# Designing a minibinder against an OmpA family protein

The target is an OmpA family protein from a candidate division NC10 bacterium.

Target sequence: MPLVVLLFCGGCAGTDFMTAEPVPTRAAQTGRESQARESTPPATRAQPGGGPSVEDRLEQMNQRLNQVDERVEGLAGSVSNAQKRADEASKKAETVDGRLTRLWKNRFSQSTASSLEVYFSPDSIELTDAAQTALVSVAKEMEEHPTLTVELGGYTDPRGATDYNYGLSQRRVDAVRKFLMDKGIQLARIQSASLGPITNSDIPDAKKRRVTLKLLVDRE

Starting binder sequence: MTLEEFRKLLRRLVSYFKNLSIREEEDYIIIDYDGYYEGGRIYLEIEDGKVTYFNANYNMSEKSEKMFKDVVRVVLLLIKEYNSDQ

Backbone model:
Amino acid sequence: MPLVVLLFCGGCAGTDFMTAEPVPTRAAQTGRESQARESTPPATRAQPGGGPSVEDRLEQMNQRLNQVDERVEGLAGSVSNAQKRADEASKKAETVDGRLTRLWKNRFSQSTASSLEVYFSPDSIELTDAAQTALVSVAKEMEEHPTLTVELGGYTDPRGATDYNYGLSQRRVDAVRKFLMDKGIQLARIQSASLGPITNSDIPDAKKRRVTLKLLVDRE
Amino acid sequence: MTLEEFRKLLRRLVSYFKNLSIREEEDYIIIDYDGYYEGGRIYLEIEDGKVTYFNANYNMSEKSEKMFKDVVRVVLLLIKEYNSDQ
């Protein structure tokens, strides 16, 4: 299921119209009413009276520089806000498919740190004292390491109808899950499957009547 | 994410697979695998805005089991994300 994310990787190029600004123009041709002279570094006496003093011109230049600075800061703020809005819109436009692709890539993000089994009498979902002791130890380890999760697999021996054995394996898993949750382990940390009968003739029936627990640690 | 977004993600996930179907009710969701001489079911319950129960069972070939377990893993990751937001 390759989600070809070409659209996501290349879709956020900048806007065309906000990056160009023309040079201020003086197109034209109008007269010059400038009068003047040339030249030259500004000499304080280059012009006859009637114009603003040098001090007035310096103040006007300062005011214009401040206006430019304010406009530059305003533009920088506008660009920053537009970038934030574009980033937020891109996140909101993240599709359902994009989230599922990420989850699909991460489906093997865990490895088994340890494994154990708890066993049951025939036709029973009752947790023995030995099973309860083992489950207390599992719950304690999971509390000490909050990133651990547990995978439960419920099994039966092959005697009886297949549908009944799937139901029994489910009830055995439920008994273990309830025990762990009663000890404070959250549901999201418990993965479970009801797997029905084990038909392998090399395994004694007493070893088939079980719930397997795999403690999983996140890779990465 | 909201419950409706969670349901939408499950429906979309199921739509990628020809042999999967989904049935949704207010308080539970079932995802079924239906193959020739094989089957599987993911069952989850929703209570007070959280997934409070999850189980999978299946009887299928090794090849189909690999695919179905991959789906189960993704569903569990979705449940983890959904419940953590509640």

All structures and changes in binding described here come from computation, not from experiment.

## The binder's fourth strand

The first mutant, Y53W, is a poorer predicted binder than the starting design. On the binder's fourth strand, Y53 hydrogen-bonds to target Q170 and D174 and rests against D174 and R177. Tryptophan only grazes target D174, R177 and L187. Binder N57 picks up a bond to target Q170, but it and N55 both lose contact with target S194. This polar patch probably suits tyrosine's hydroxyl better than a larger ring without one.

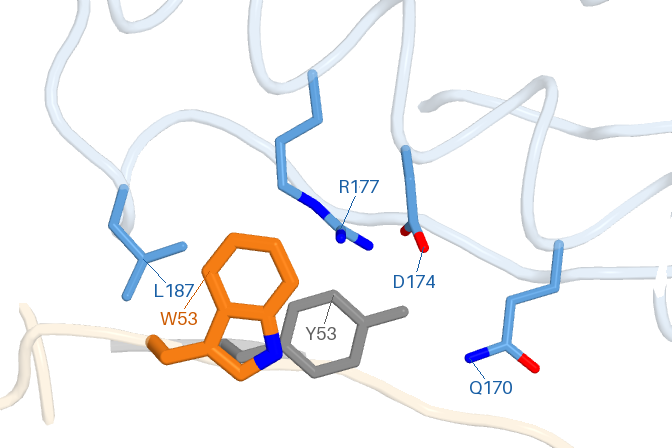
Y53W, with the old side chain in gray, the new one in orange, and target Q170, D174, R177 and L187 in blue. These views use one predicted model apiece and draw its polar contacts as dashes; only those that persist from model to model count as bonds in the text.

Next door, F54Y is computed to be unfavorable. Both residues make a backbone hydrogen bond to target R177. Tyrosine also lies against target L187, I190 and Q191 and bonds to the backbone of I190 and S192, while the binder shifts position. These added contacts do not explain the loss, though burying a hydroxyl may cost more than its bonds return.

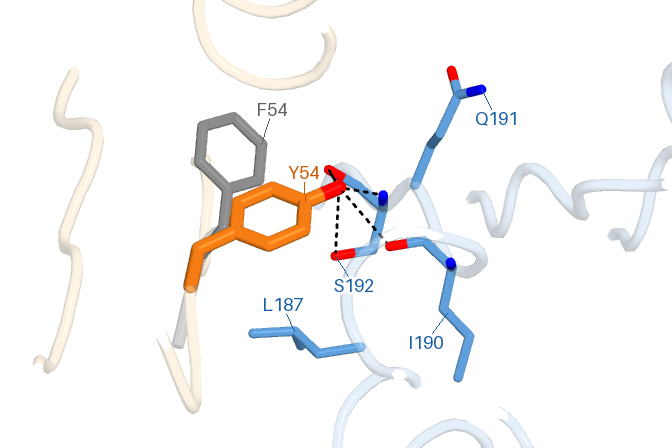
F54Y beside target L187, I190, Q191 and S192.

The double mutant L13Y+F54Y is inferior to the starting design by the score. In the binder's first helix, Y13 keeps leucine's contact with target L100 and reaches W104 as well. Binder Y54 retains its backbone bond to target R177, touches Q191 and S192, and bonds to the S192 backbone. Since F54Y is unfavorable alone, the effect of L13Y is unclear, except that it does not rescue the pair.

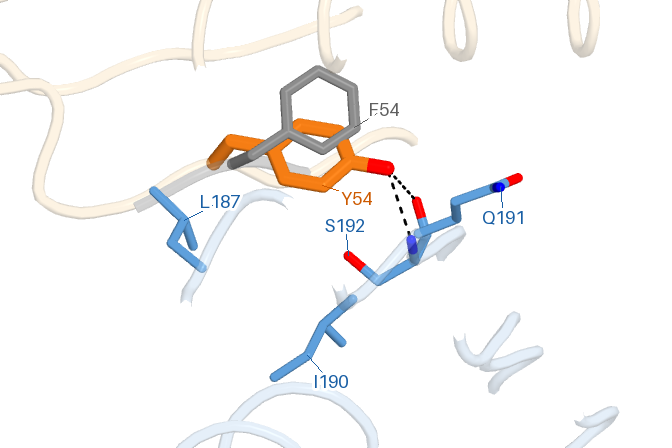
The F54Y replacement of L13Y+F54Y, with target L187, I190, Q191 and S192.

## Charged helix positions and the strand's side chains

R12M+R73N is predicted to be very harmful. Binder R12 lies against target V96 and L100 and forms a salt bridge with D97. Methionine preserves the nonpolar contacts but cannot pair with the acid. In the binder's second helix, N73 still touches target R107, as arginine does, and adds a hydrogen bond to its backbone. The lost salt bridge is a plausible cause, but neither replacement is tested alone.

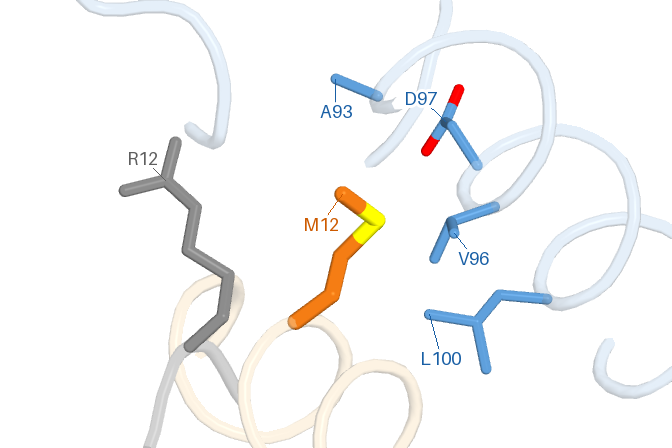
The R12M replacement of R12M+R73N, with target A93, V96, D97 and L100.

Y58N gives a poorer predicted binder than the starting design. The tyrosine ring on the fourth strand leans on target L195. Asparagine gives up that contact, and its backbone hydrogen-bonds to target Y166 instead. A small amide is presumably a poor substitute for a broad ring next to leucine.

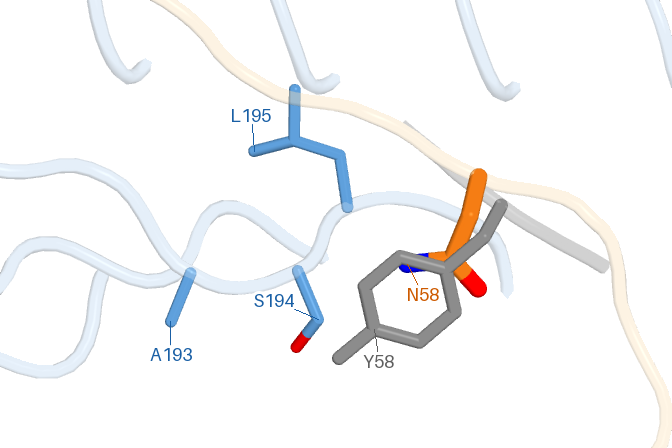
Y58N near target A193, S194 and L195.

The charge reversal E81K is computed to be unfavorable. E81, in the binder's second helix, forms a salt bridge with target R102, whereas lysine merely brushes target L103. The likely problem is that an attractive pair disappears and a positive charge arrives near an arginine-rich stretch of target helix.

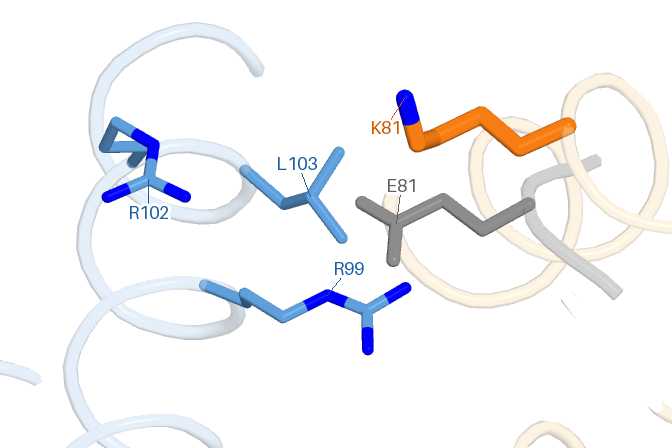
E81K with target R99, R102 and L103.

By the score, N55V is inferior, so the starting design remains the best design so far. Binder N55 hydrogen-bonds to target S194. Valine's side chain cannot, and it has only glancing contact with target Q170, S192 and A193. The binder also moves, losing the contact of its Y53 with target D174 and the backbone bond from its F54 to target R177. Valine generally suits strands, but a polar side chain here seems to help seat its neighbors.

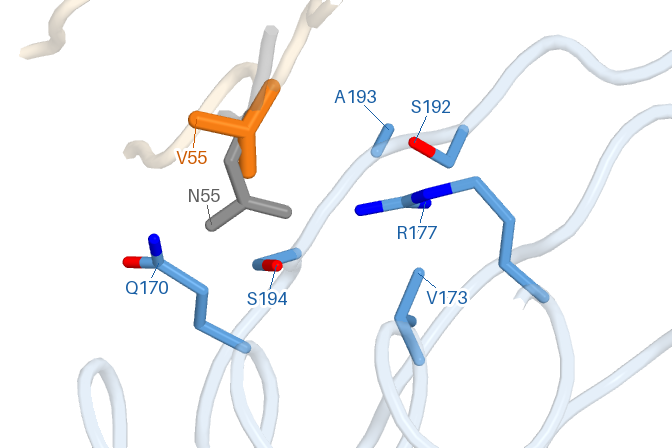
N55V among target Q170, V173, R177, S192, A193 and S194.

## The binder's helices and second strand

I30L+N83D is predicted to be helpful and becomes the best design so far. Position 30 is in the binder's second strand and position 83 in its second helix, and neither has a lasting contact with the target before or after. The binder settles differently, bringing its L76 against target A188. The benefit may therefore be indirect, and it cannot be assigned to either replacement.

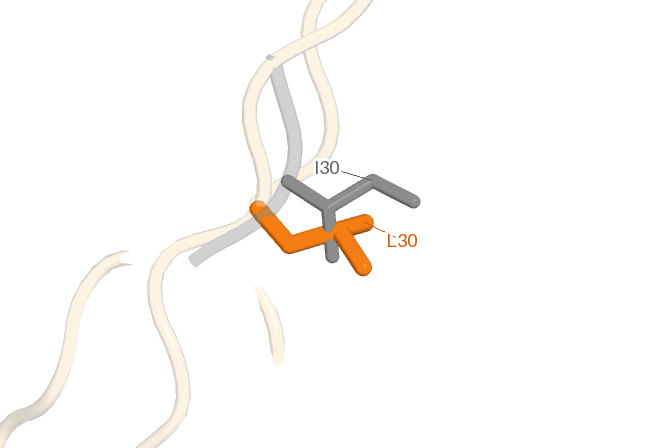
The I30L replacement of I30L+N83D, with no target residue near enough to draw.

Added to that design, L9I+D70S is predicted to be harmless but no real gain, and is not kept. Binder I9 holds on to target V96 and L100 but loses leucine's contact with R99. Binder S70 still touches target W104, with a hydrogen bond to R107 in place of aspartate's salt bridge. As the binder shifts, contacts are exchanged elsewhere: its K80 meets target A188, for example, while its Y16 leaves target L100. Gains and losses may roughly cancel.

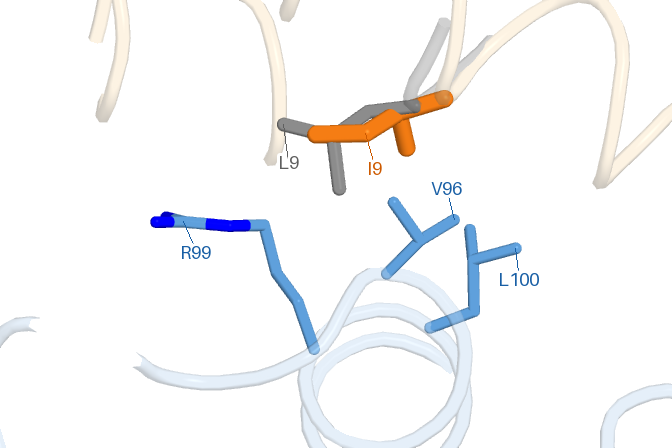
The L9I replacement of L9I+D70S, with target V96, R99 and L100.

D70G, made on the I30L+N83D design, is superior by the score and is carried forward. Aspartate sits against target W104 and R107 and forms a salt bridge with the latter, while glycine hardly reaches W104, R107 or F108. The binder repositions, so that its K66 meets target F108 and its K80 meets target A188, although its V74 parts from target R107. Removing the side chain may let the second helix settle more comfortably. Together with the serine mutant, this suggests that this particular salt bridge is dispensable.

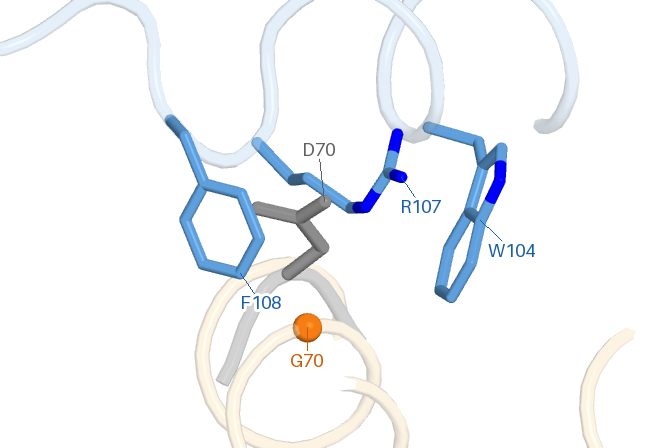
D70G facing target W104, R107 and F108.

## The pairing with the target's strand

A56G is a much poorer predicted binder than the best design so far. Binder A56 makes backbone-to-backbone hydrogen bonds with target S192 and S194, and its methyl group touches A193. Glycine keeps the bonds but loses that contact. It is also more flexible and generally less suited to a strand, so the large penalty may reflect both lost packing and a less stable pairing.

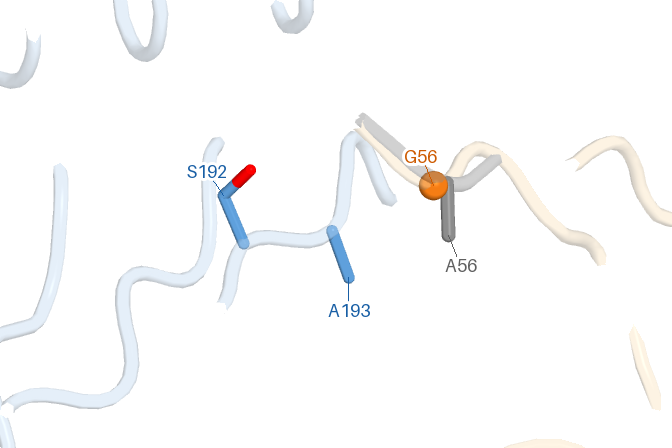
A56G opposite target S192 and A193.

The replacement Y58H is predicted to be harmful. Histidine, like tyrosine, touches target L195, and it adds a backbone hydrogen bond to target Y166. Farther away, binder K8 leaves target V96 and binder K69 loses a salt bridge with target E151. With both asparagine and histidine unfavorable here, tyrosine's larger, more hydrophobic ring appears to matter, and simply reaching target L195 seems insufficient.

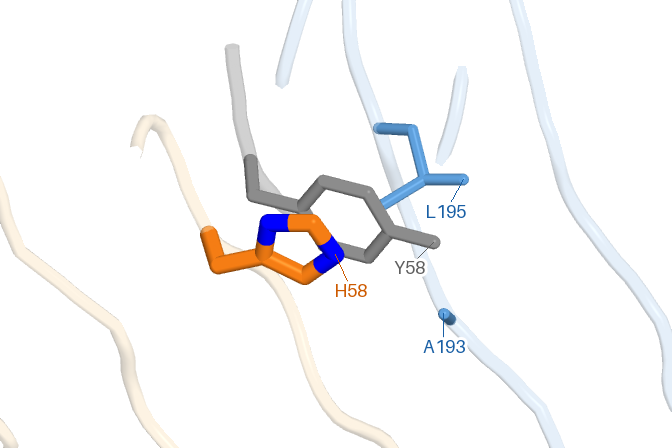
Y58H alongside target A193 and L195.

## Around target A188 and within the binder's fold

L76F is computed to be favorable and joins the best design so far. In the binder's second helix, leucine contacts target A188, I190 and Q191. Phenylalanine keeps these and extends to T149 and R189, probably because its ring covers the surface more fully. Elsewhere, binder I79 meets target A188, binder R73 bonds to the backbone of target R107, and binder F54 trades target L187 for Q191. Binder N55 loses a bond to target R177, and binder K66 leaves target F108.

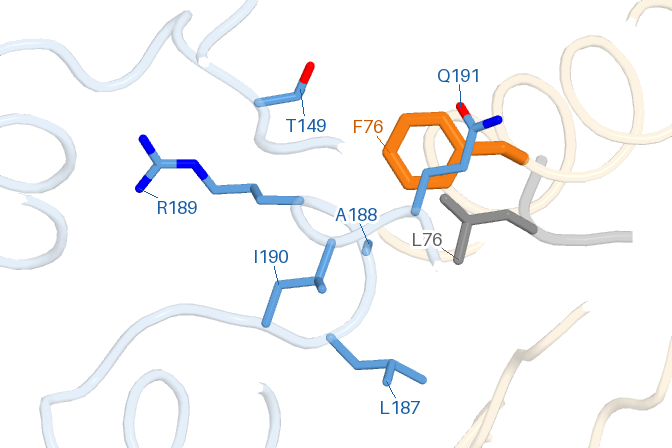
L76F with target T149, L187, A188, R189, I190 and Q191.

With L30M, the design is neither superior nor inferior by the score, so leucine stays. Neither side chain on the second strand keeps consistent contact with the target. Binder N55 regains its bond to target R177 and binder L78 reaches target L100, while binder K8 loses target V96. The position appears to tolerate either hydrophobic residue.

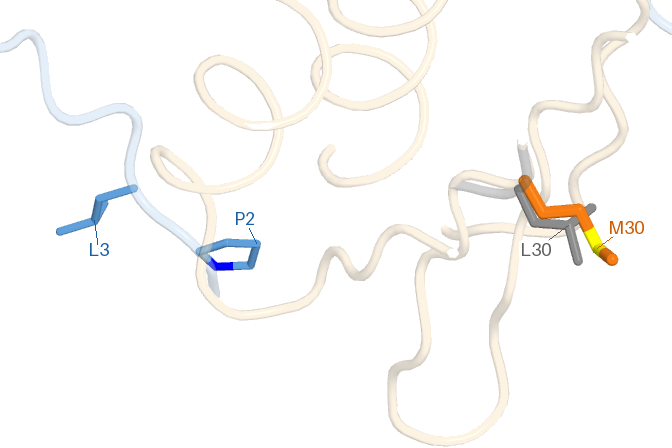
L30M, drawn with target P2 and L3.

K80L is predicted to be harmless, with no clear benefit, and is not carried forward. K80, in the binder's second helix, lies against target T149 and A188 and forms a salt bridge with D218. Leucine retains only the A188 contact, and the binder shifts. The salt bridge may contribute little overall, as is common for charge pairs exposed to water, or the movement may make up for it.

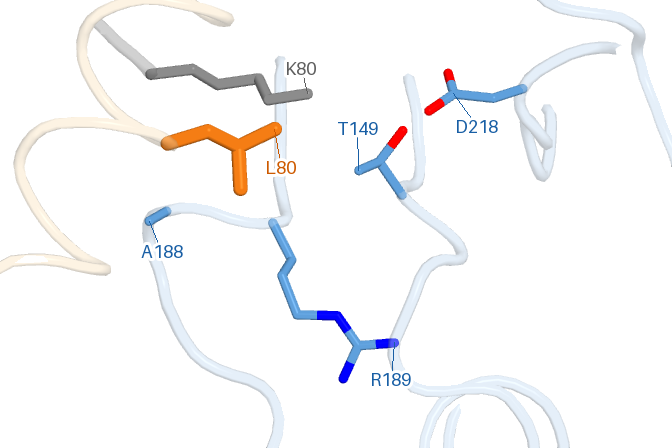
K80L near target T149, A188, R189 and D218.

## The whole interface

The best design overall is I30L+D70G+L76F+N83D. It is a far better predicted binder than the starting design, and its interface is modelled with confidence.

Final binder sequence: MTLEEFRKLLRRLVSYFKNLSIREEEDYILIDYDGYYEGGRIYLEIEDGKVTYFNANYNMSEKSEKMFKGVVRVVFLLIKEYDSDQ

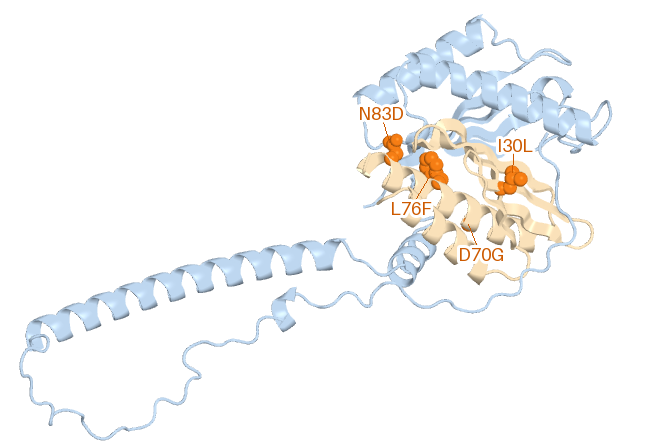
The final complex, with the target in pale blue, the binder in pale orange, and the side chains that differ from the start as orange spheres.

The predictions favor a binder whose fourth strand pairs with target S192 to S194 and keeps its original side chains. These are alanine at 56, tyrosine at 53 to bond with target Q170 and D174, phenylalanine at 54, a hydrogen-bonding asparagine at 55, and tyrosine at 58 against target L195.

Along the target helix, the favored design sets its hydrophobic L9, L13, F17, V74, L77 and L78 against the stripe formed by target V96, L100, L103 and W104, although most of these binder positions are untested. Complementary charges flank the stripe, with binder R12 facing target D97 and binder E81 facing target R99 and R102. In the binder's second helix, the predictions prefer glycine to aspartate at 70 and phenylalanine to leucine at 76. Binder L30 and D83 are favored as a pair, with D83 touching target A188 in the final model. Methionine at 30 and leucine at 80 are tolerated.

The predictions argue most strongly against glycine at binder position 56 and against R12M+R73N. They also disfavor tryptophan at 53, an added hydroxyl at 54, valine at 55, a smaller polar residue at 58 and lysine at 81.